Target, a DM2 domain-containing protein (possibly one domain of it): MKPLPVSPALKKFVGAPEVSRPEAVKKIWDHIKSNNLQNPANKREIRCDDKLKSIFDGKETVGMMEIAELKACGILDKENSHI

Starting binder, a 126-residue nanobody: QVQLVESGGGPVEAGGSLRLSCAASGRTFDIYTFAWFRQAPGKEREFLSVLQWADGTASIADSVKGRFTMSRDPAKITVYLQMNGLKPEDTAVYYCAAVPGPNLDESEMRELADDWGQGTQVTVSS

A model of the two together, with the target as the first chain:
Amino acid sequence: MKPLPVSPALKKFVGAPEVSRPEAVKKIWDHIKSNNLQNPANKREIRCDDKLKSIFDGKETVGMMEIAELKACGILDKENSHI
Amino acid sequence: QVQLVESGGGPVEAGGSLRLSCAASGRTFDIYTFAWFRQAPGKEREFLSVLQWADGTASIADSVKGRFTMSRDPAKITVYLQMNGLKPEDTAVYYCAAVPGPNLDESEMRELADDWGQGTQVTVSS
């Protein structure tokens, strides 16, 4: 609902200094679908490309719940305590 | 994960109406897609409708379009299936499902759904 401060990586990805969590998650999912990043053997698993790795702390894969929570990329930018 | 509880089923006469409810609880439901399915005895689960929680956008399967609508109440964290013009062939157990992701379609909901309710029985008498 309310826009939140975002990490530098998420800011670059969404193209804005602030974004709501639903909007950020939507933009991430739009990217996933247009680049076919879901593992075909397990579509709940996302194979990160370079852009997603920069958002998700270099991880090779992320789960749907990790994206839904968006904790690592949105919460830990500066103050490390926002939910 | 979200927890789902369906309600609102029961006996109803042909031509009647029912509104099913699926109360959700848990975290991050604001980015979930919700769906209604039904399963009649001896048949596979049939997709009925899908709704994106964030903006309430919904679509309805062609087989029930014009009779069923899907909606949500943000204050109660509940999705609904309004069923009008009910027919005996609508008799089934109705299930609510949820997947953590926006803008999912029927194929995605069917494949990815892990969070299902227990179902609510709808019985339409002729």

The site combines helical residues of the target (R21, P22, V25, K26, W29, K33, M64, M65, A68, E69) with loop residues that include Q38, K43 and R44. It mixes nonpolar surface with many positive charges. Numbering is sequential along each chain, with no antibody scheme applied.

In the starting binder, CDR1 places I31 against target P22, V25 and A68, and pairs D30 with target R21. CDR3 supplies the rest: V99, P100, P102 and L112 make nonpolar contacts, N103 makes a backbone hydrogen bond to target K33, and E108, E111 and D114 form salt bridges with target K33, K43 and R44, respectively.

All structures and binding outcomes here are computed, and none has been measured. Each mutant is made from the incumbent, the best design so far, and compared with it.

## Position 99

With V to Q at position 99, the binder's predicted hold on the target is weaker. V99 in CDR3 rests against target M64, and a longer, polar glutamine may suit that nonpolar neighbor poorly. The mutant has no reliable pose to confirm this.

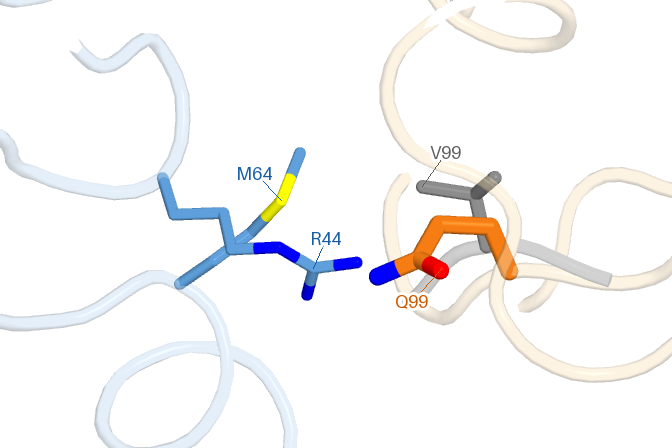
V to Q at position 99 near target R44 and M64, with the old side chain gray, the new one orange and target residues blue. Each close-up shows one of several predicted models, with close polar atoms joined by dashes; the text counts only contacts that most of the models share.

## Positions 102 and 111

P to K at position 102 and E to Q at position 111 give a predicted interface far worse than the incumbent's. P102 lies against target V25, K26 and W29, while E111 pairs with target K43. Adding a positive charge and removing a negative one plausibly hurts at so basic a site, but the pose is uncertain and neither substitution is isolated.

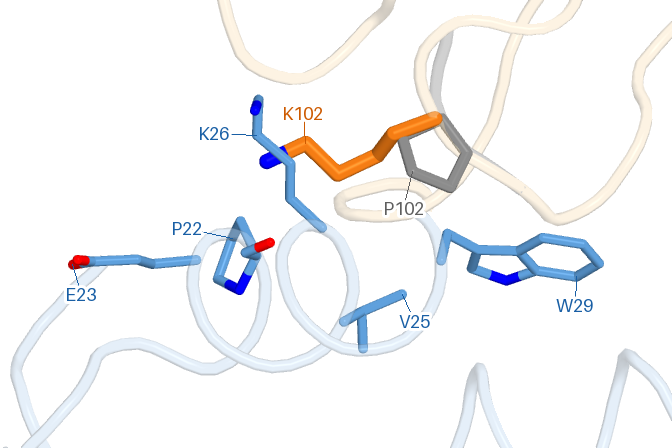
P to K at position 102, laid onto the earlier pose, near target P22, V25, K26 and W29.

## Position 103

N to D at position 103 leaves the modelled interaction about as strong as the incumbent's. The backbone hydrogen bond to target K33 gives way to a salt bridge with target K26, and binder L112 loses its packing against target R44. The gain and losses may cancel.

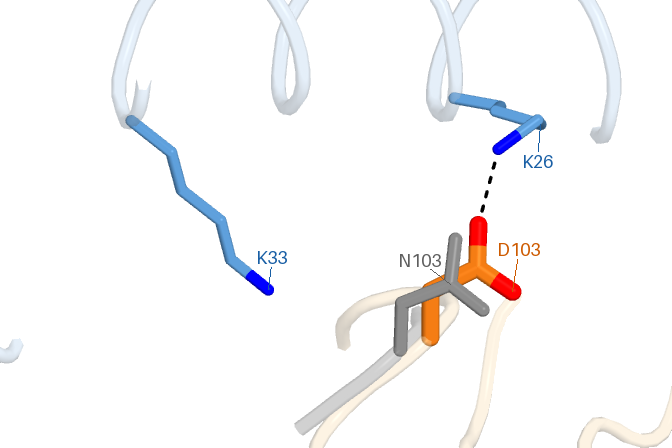
N to D at position 103 with target K26 and K33.

## Position 102

With P to Y at position 102, predicted binding parallels the incumbent's. Tyrosine keeps proline's contacts with target K26 and W29 but not V25. Binder L104 now reaches target W29 and M64, and binder S107 hydrogen-bonds to target K43, while N103 loses its bond to target K33. The loop seems to accommodate the ring by trading contacts.

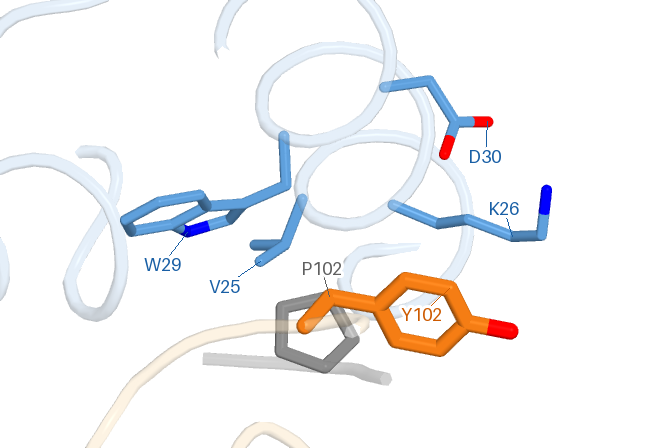
P to Y at position 102 with target V25, K26 and W29.

## Positions 100 and 108

In a word, the prediction for P to I at position 100 with E to W at position 108 is worse. P100 sits against target M64 and M65, and E108 pairs with target K33. The mutant gives up both a backbone constraint and a negative charge. Either could matter, and no dependable pose emerges to separate them.

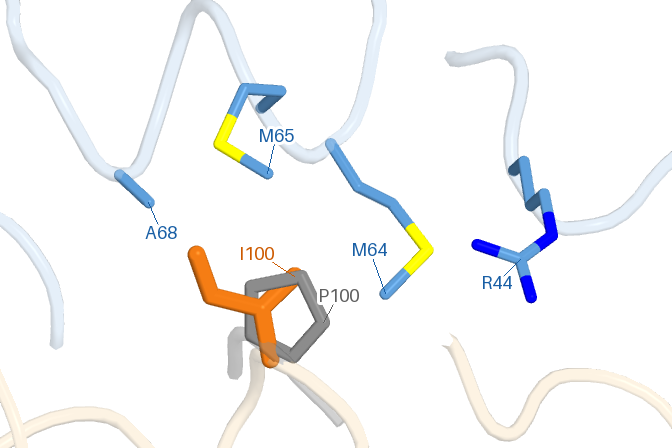
P to I at position 100 with target R44, M64, M65 and A68.

## Positions 99 and 102

With V to Y at position 99 and P to L at position 102, the computed hold is weaker. Both CDR3 side chains grow, one beside target M64 and the other beside target V25, K26 and W29. The pose is unresolved, but both replacements of V99 have now appeared in poorer mutants, suggesting a preference for a compact residue there.

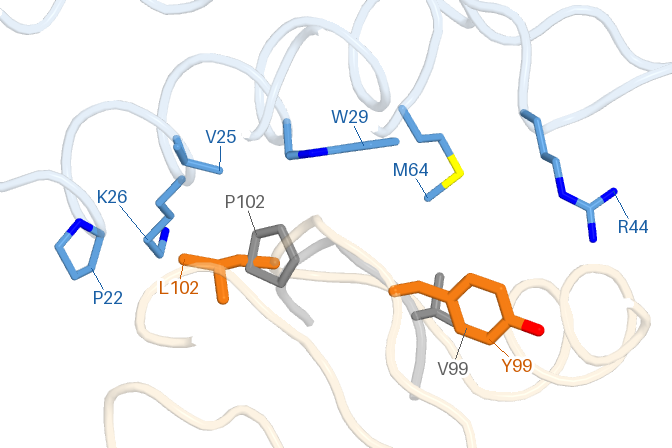
V to Y at position 99 and P to L at position 102 with target V25, K26, W29 and M64.

## Positions 28 and 31

T to S at position 28 and I to L at position 31 make the predicted interface worse than the incumbent's. In CDR1, T28 only grazes target R21, M65, A68 and E69, while I31 nestles against target P22, V25 and A68. Both substitutions remove a branch next to the backbone, which could alter the fit, though the mutant cannot be placed with confidence.

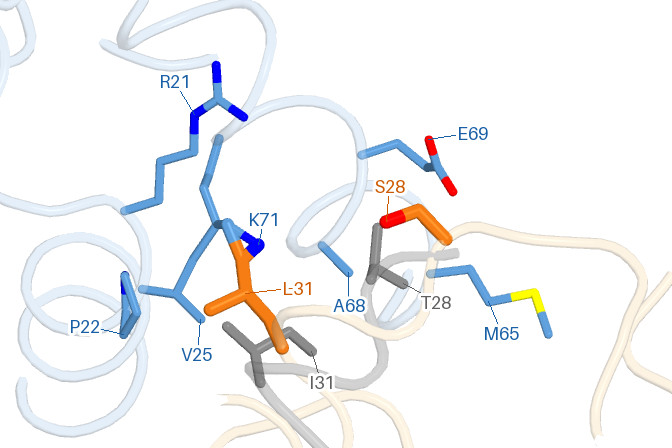
T to S at position 28 and I to L at position 31 with target P22, V25, A68 and E69.

## Position 111

Relative to the incumbent, E to W at position 111 weakens the modelled interaction. Glutamate both lies along target K43 and pairs with its charge. Tryptophan could offer surface but no salt bridge, so lost charge is a reasonable explanation, unconfirmed by any reliable pose.

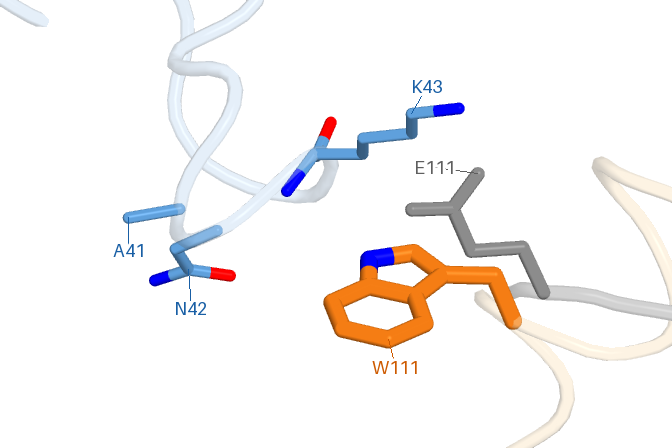
E to W at position 111 with target A41, N42 and K43.

## Position 112

With L to F at position 112, predicted binding underperforms the incumbent's. L112 fits among target K43, R44 and M64 and makes a backbone hydrogen bond to R44. A rigid ring may be too bulky for that space, although the mutant's placement is uncertain.

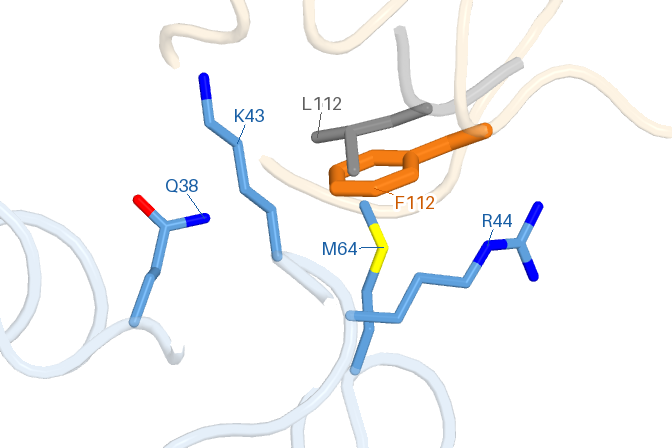
L to F at position 112 with target Q38, K43, R44 and M64.

## Positions 31 and 104

I to V at position 31 with L to T at position 104 is predicted to be better, and both substitutions carry forward. Valine keeps the contacts with target P22, V25 and A68 using one less carbon. Binder T28 settles against target A68, while V99 leaves target M64. L104 only brushed target K33, and threonine makes no lasting contact. The smaller valine may let CDR1 sit closer, but the credit cannot be divided.

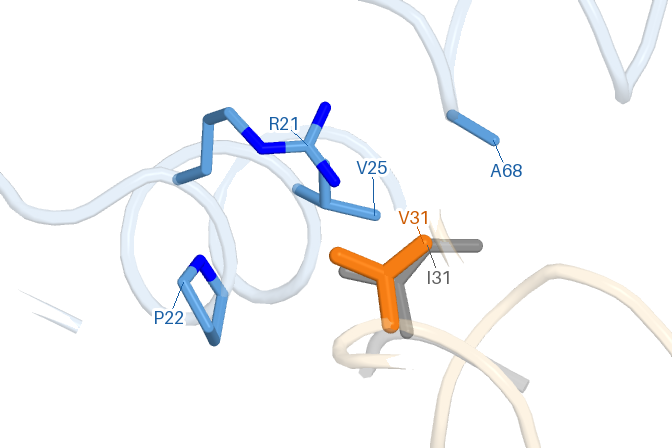
I to V at position 31 with target R21, P22, V25 and A68.

## Position 32

With Y to F at position 32, the predicted hold is essentially unchanged. Removing the hydroxyl turns a glancing contact with target M65 into real packing. That brings no evident benefit, and the incumbent keeps tyrosine.

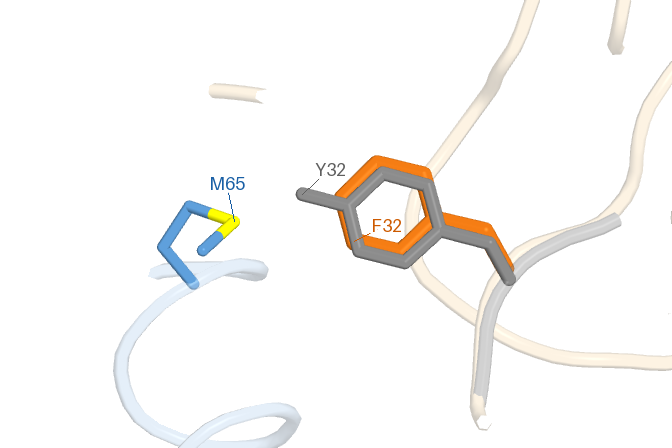
Y to F at position 32 with target M65.

## Positions 27 and 32

R to H at position 27 and Y to V at position 32 yield a worse computed interface. R27 sits near the like charge of target K71, and Y32 skims target M65; neither replacement keeps a stable contact. Binder F29 gains target M65 and A68, but T28 loses target A68 and E69, and V31 loses target A68. This rearrangement of CDR1 may outweigh any relief from repulsion.

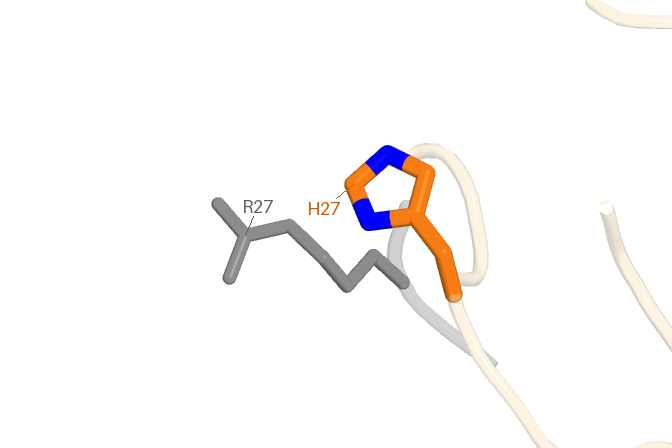
R to H at position 27, with the old binder laid onto the new pose and no target residue close enough to draw.

## Positions 31 and 101

V to K at position 31 with G to D at position 101 makes the predicted interaction far weaker. V31 occupies the nonpolar patch of target P22, V25 and A68, and G101 lies just within reach of target W29. Burying a charge at either spot would probably be costly, and the lysine is also near target R21. No trustworthy pose shows which matters more.

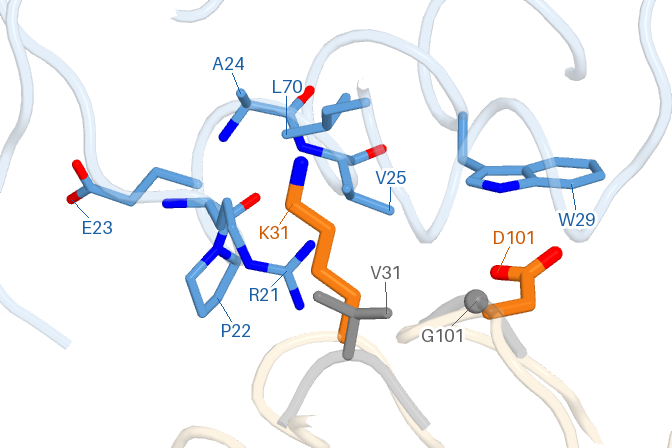
V to K at position 31 and G to D at position 101, laid onto the earlier pose, near target R21, P22, V25 and W29.

## Position 31

With V to L at position 31, predicted binding falls far short of the incumbent's. Leucine retains target P22, V25 and A68 and adds R21, but binder T28 loses target A68 and E69. Its bulk farther from the backbone may prop CDR1 away from the helix, so an added contact need not mean a better fit.

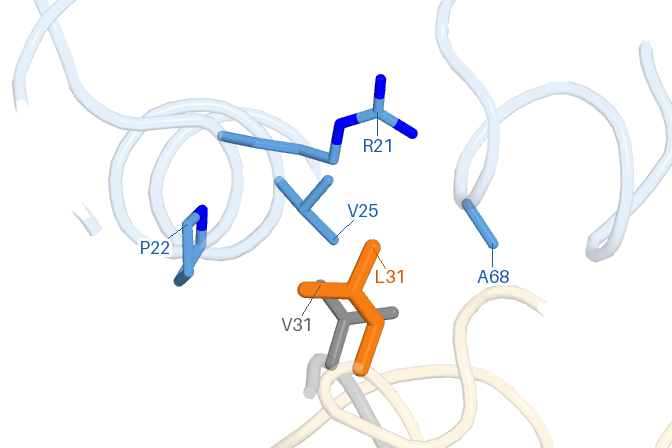
V to L at position 31 with target R21, P22, V25 and A68.

## Position 101

The computed verdict on G to A at position 101 is better, and this mutant becomes the incumbent. Where glycine hardly reached target W29, alanine's methyl group rests against it, and binder P102 picks up a contact with target V25. The methyl probably fills a small gap and may also steady the loop.

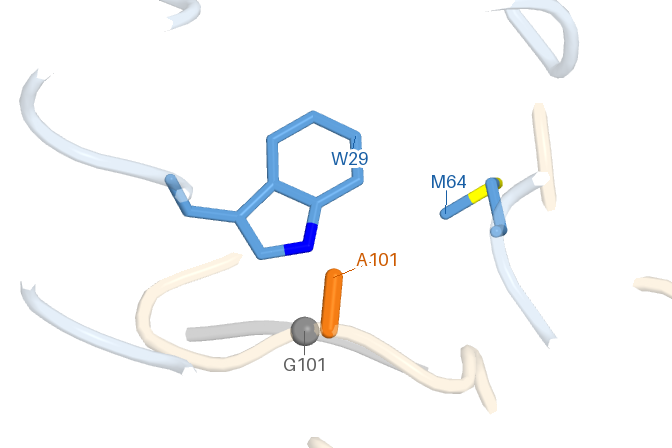
G to A at position 101 with target W29 and M64.

## Position 112 again

With L to V at position 112, the modelled hold is weaker. Valine keeps target K43, M64 and the backbone bond to R44, and adds packing against R44. Binder V99 regains target M64 and E108 hydrogen-bonds to target Q38, while N103 loses its bond to target K33. These contacts do not readily explain the decline.

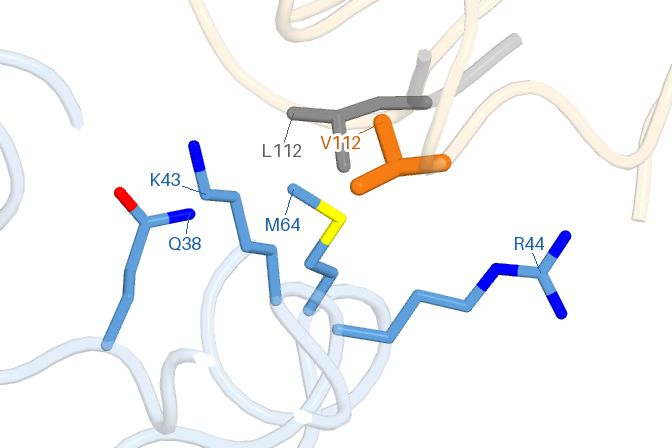
L to V at position 112 with target Q38, K43, R44 and M64.

## Positions 52 and 114

Q to N at position 52 and D to E at position 114 give a better predicted interface, and both join the incumbent. Position 52 in CDR2 has no persistent target contact either way. E114 keeps the packing and salt bridge that aspartate made with target R44, while binder N103 loses its bond to target K33. Glutamate's reach might ease the pairing, but the contacts show no clear cause and neither substitution is tested alone.

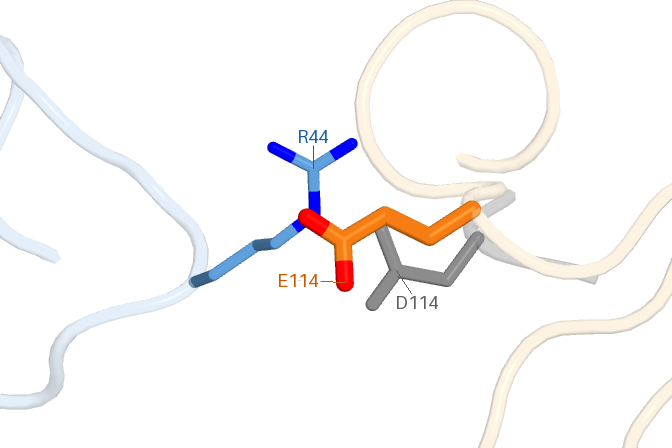
D to E at position 114 with target R44.

## Positions 101 and 113

Relative to the incumbent, A to L at position 101 with A to Q at position 113 weakens the predicted interaction. Leucine still meets target W29, and Q113 makes a backbone hydrogen bond to target R44, which alanine only grazed. However, binder P102 trades target K26 and W29 for P22, and T28 loses target A68. Leucine may overfill the gap and displace its neighbor, though Q113 could contribute.

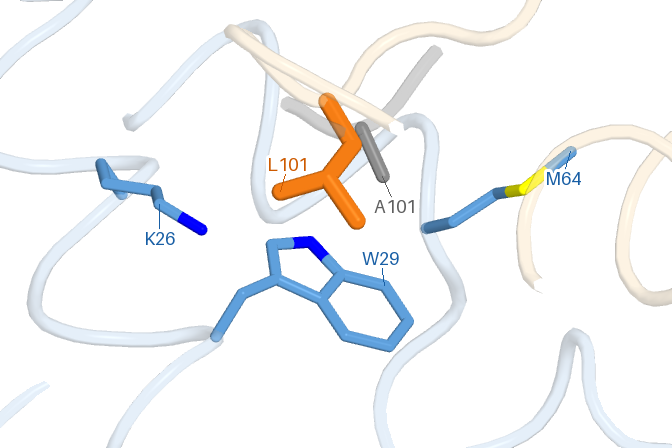
A to L at position 101 with target K26, W29 and M64.

## Positions 109 and 112

With M to F at position 109 and L to V at position 112, predicted binding roughly matches the incumbent's, so neither is kept. Position 109 stays clear of the target. V112 again adds packing against target R44, and binder E108 bonds to target Q38, while R27 loses a salt bridge with target E69. Valine's earlier penalty is not apparent, perhaps because of F109 or the changes at 52 and 114.

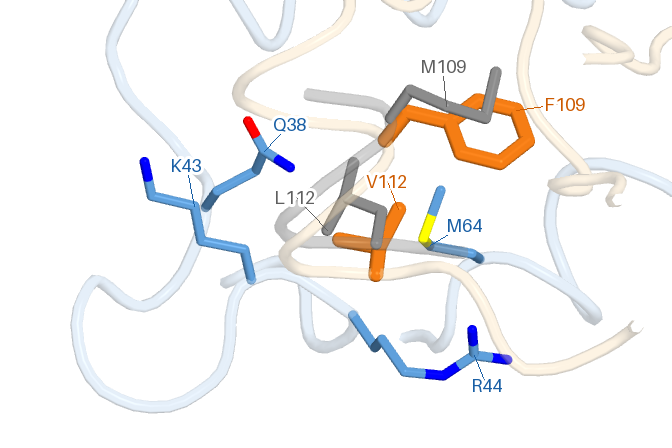
M to F at position 109 and L to V at position 112 with target Q38, K43, R44 and M64.

## The best design and what the target wants

The best design overall: QVQLVESGGGPVEAGGSLRLSCAASGRTFDVYTFAWFRQAPGKEREFLSVLNWADGTASIADSVKGRFTMSRDPAKITVYLQMNGLKPEDTAVYYCAAVPAPNTDESEMRELAEDWGQGTQVTVSS

It carries I to V at position 31, Q to N at position 52, G to A at position 101, L to T at position 104 and D to E at position 114. Its predicted binding is far better than the starting binder's, with moderate confidence in the modelled interface.

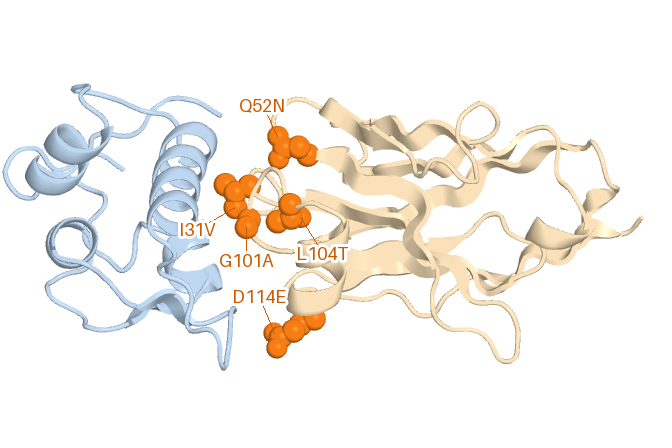
The final complex, with the target pale blue, the binder pale orange and side chains that differ from the start as orange spheres.

The predictions favor closely fitted nonpolar side chains against the target's helices. Binder position 31 suits valine, which meets target R21, P22, V25 and A68 while T28 rests against target A68 and E69. Position 101 suits alanine against target W29. It is flanked by P100 against target M64 and M65, and P102 against target V25, K26 and W29, where tyrosine is also tolerated. Leucine is the safest choice at 112, between target K43 and M64.

Around these contacts, the predictions favor acidic residues facing the target's positive charges: binder E108 with K33, E111 with K43 and E114 with R44. Binder R27 supplies the opposite pairing with target E69.

The substitutions to avoid on their own evidence are leucine at 31, glutamine at 99, tryptophan at 111 and phenylalanine at 112. Paired substitutions also warn, less directly, against charges at 31 or 101, bulk at 101 and lysine at 102. An extra contact is no guarantee of better predicted binding, especially when neighboring residues lose theirs.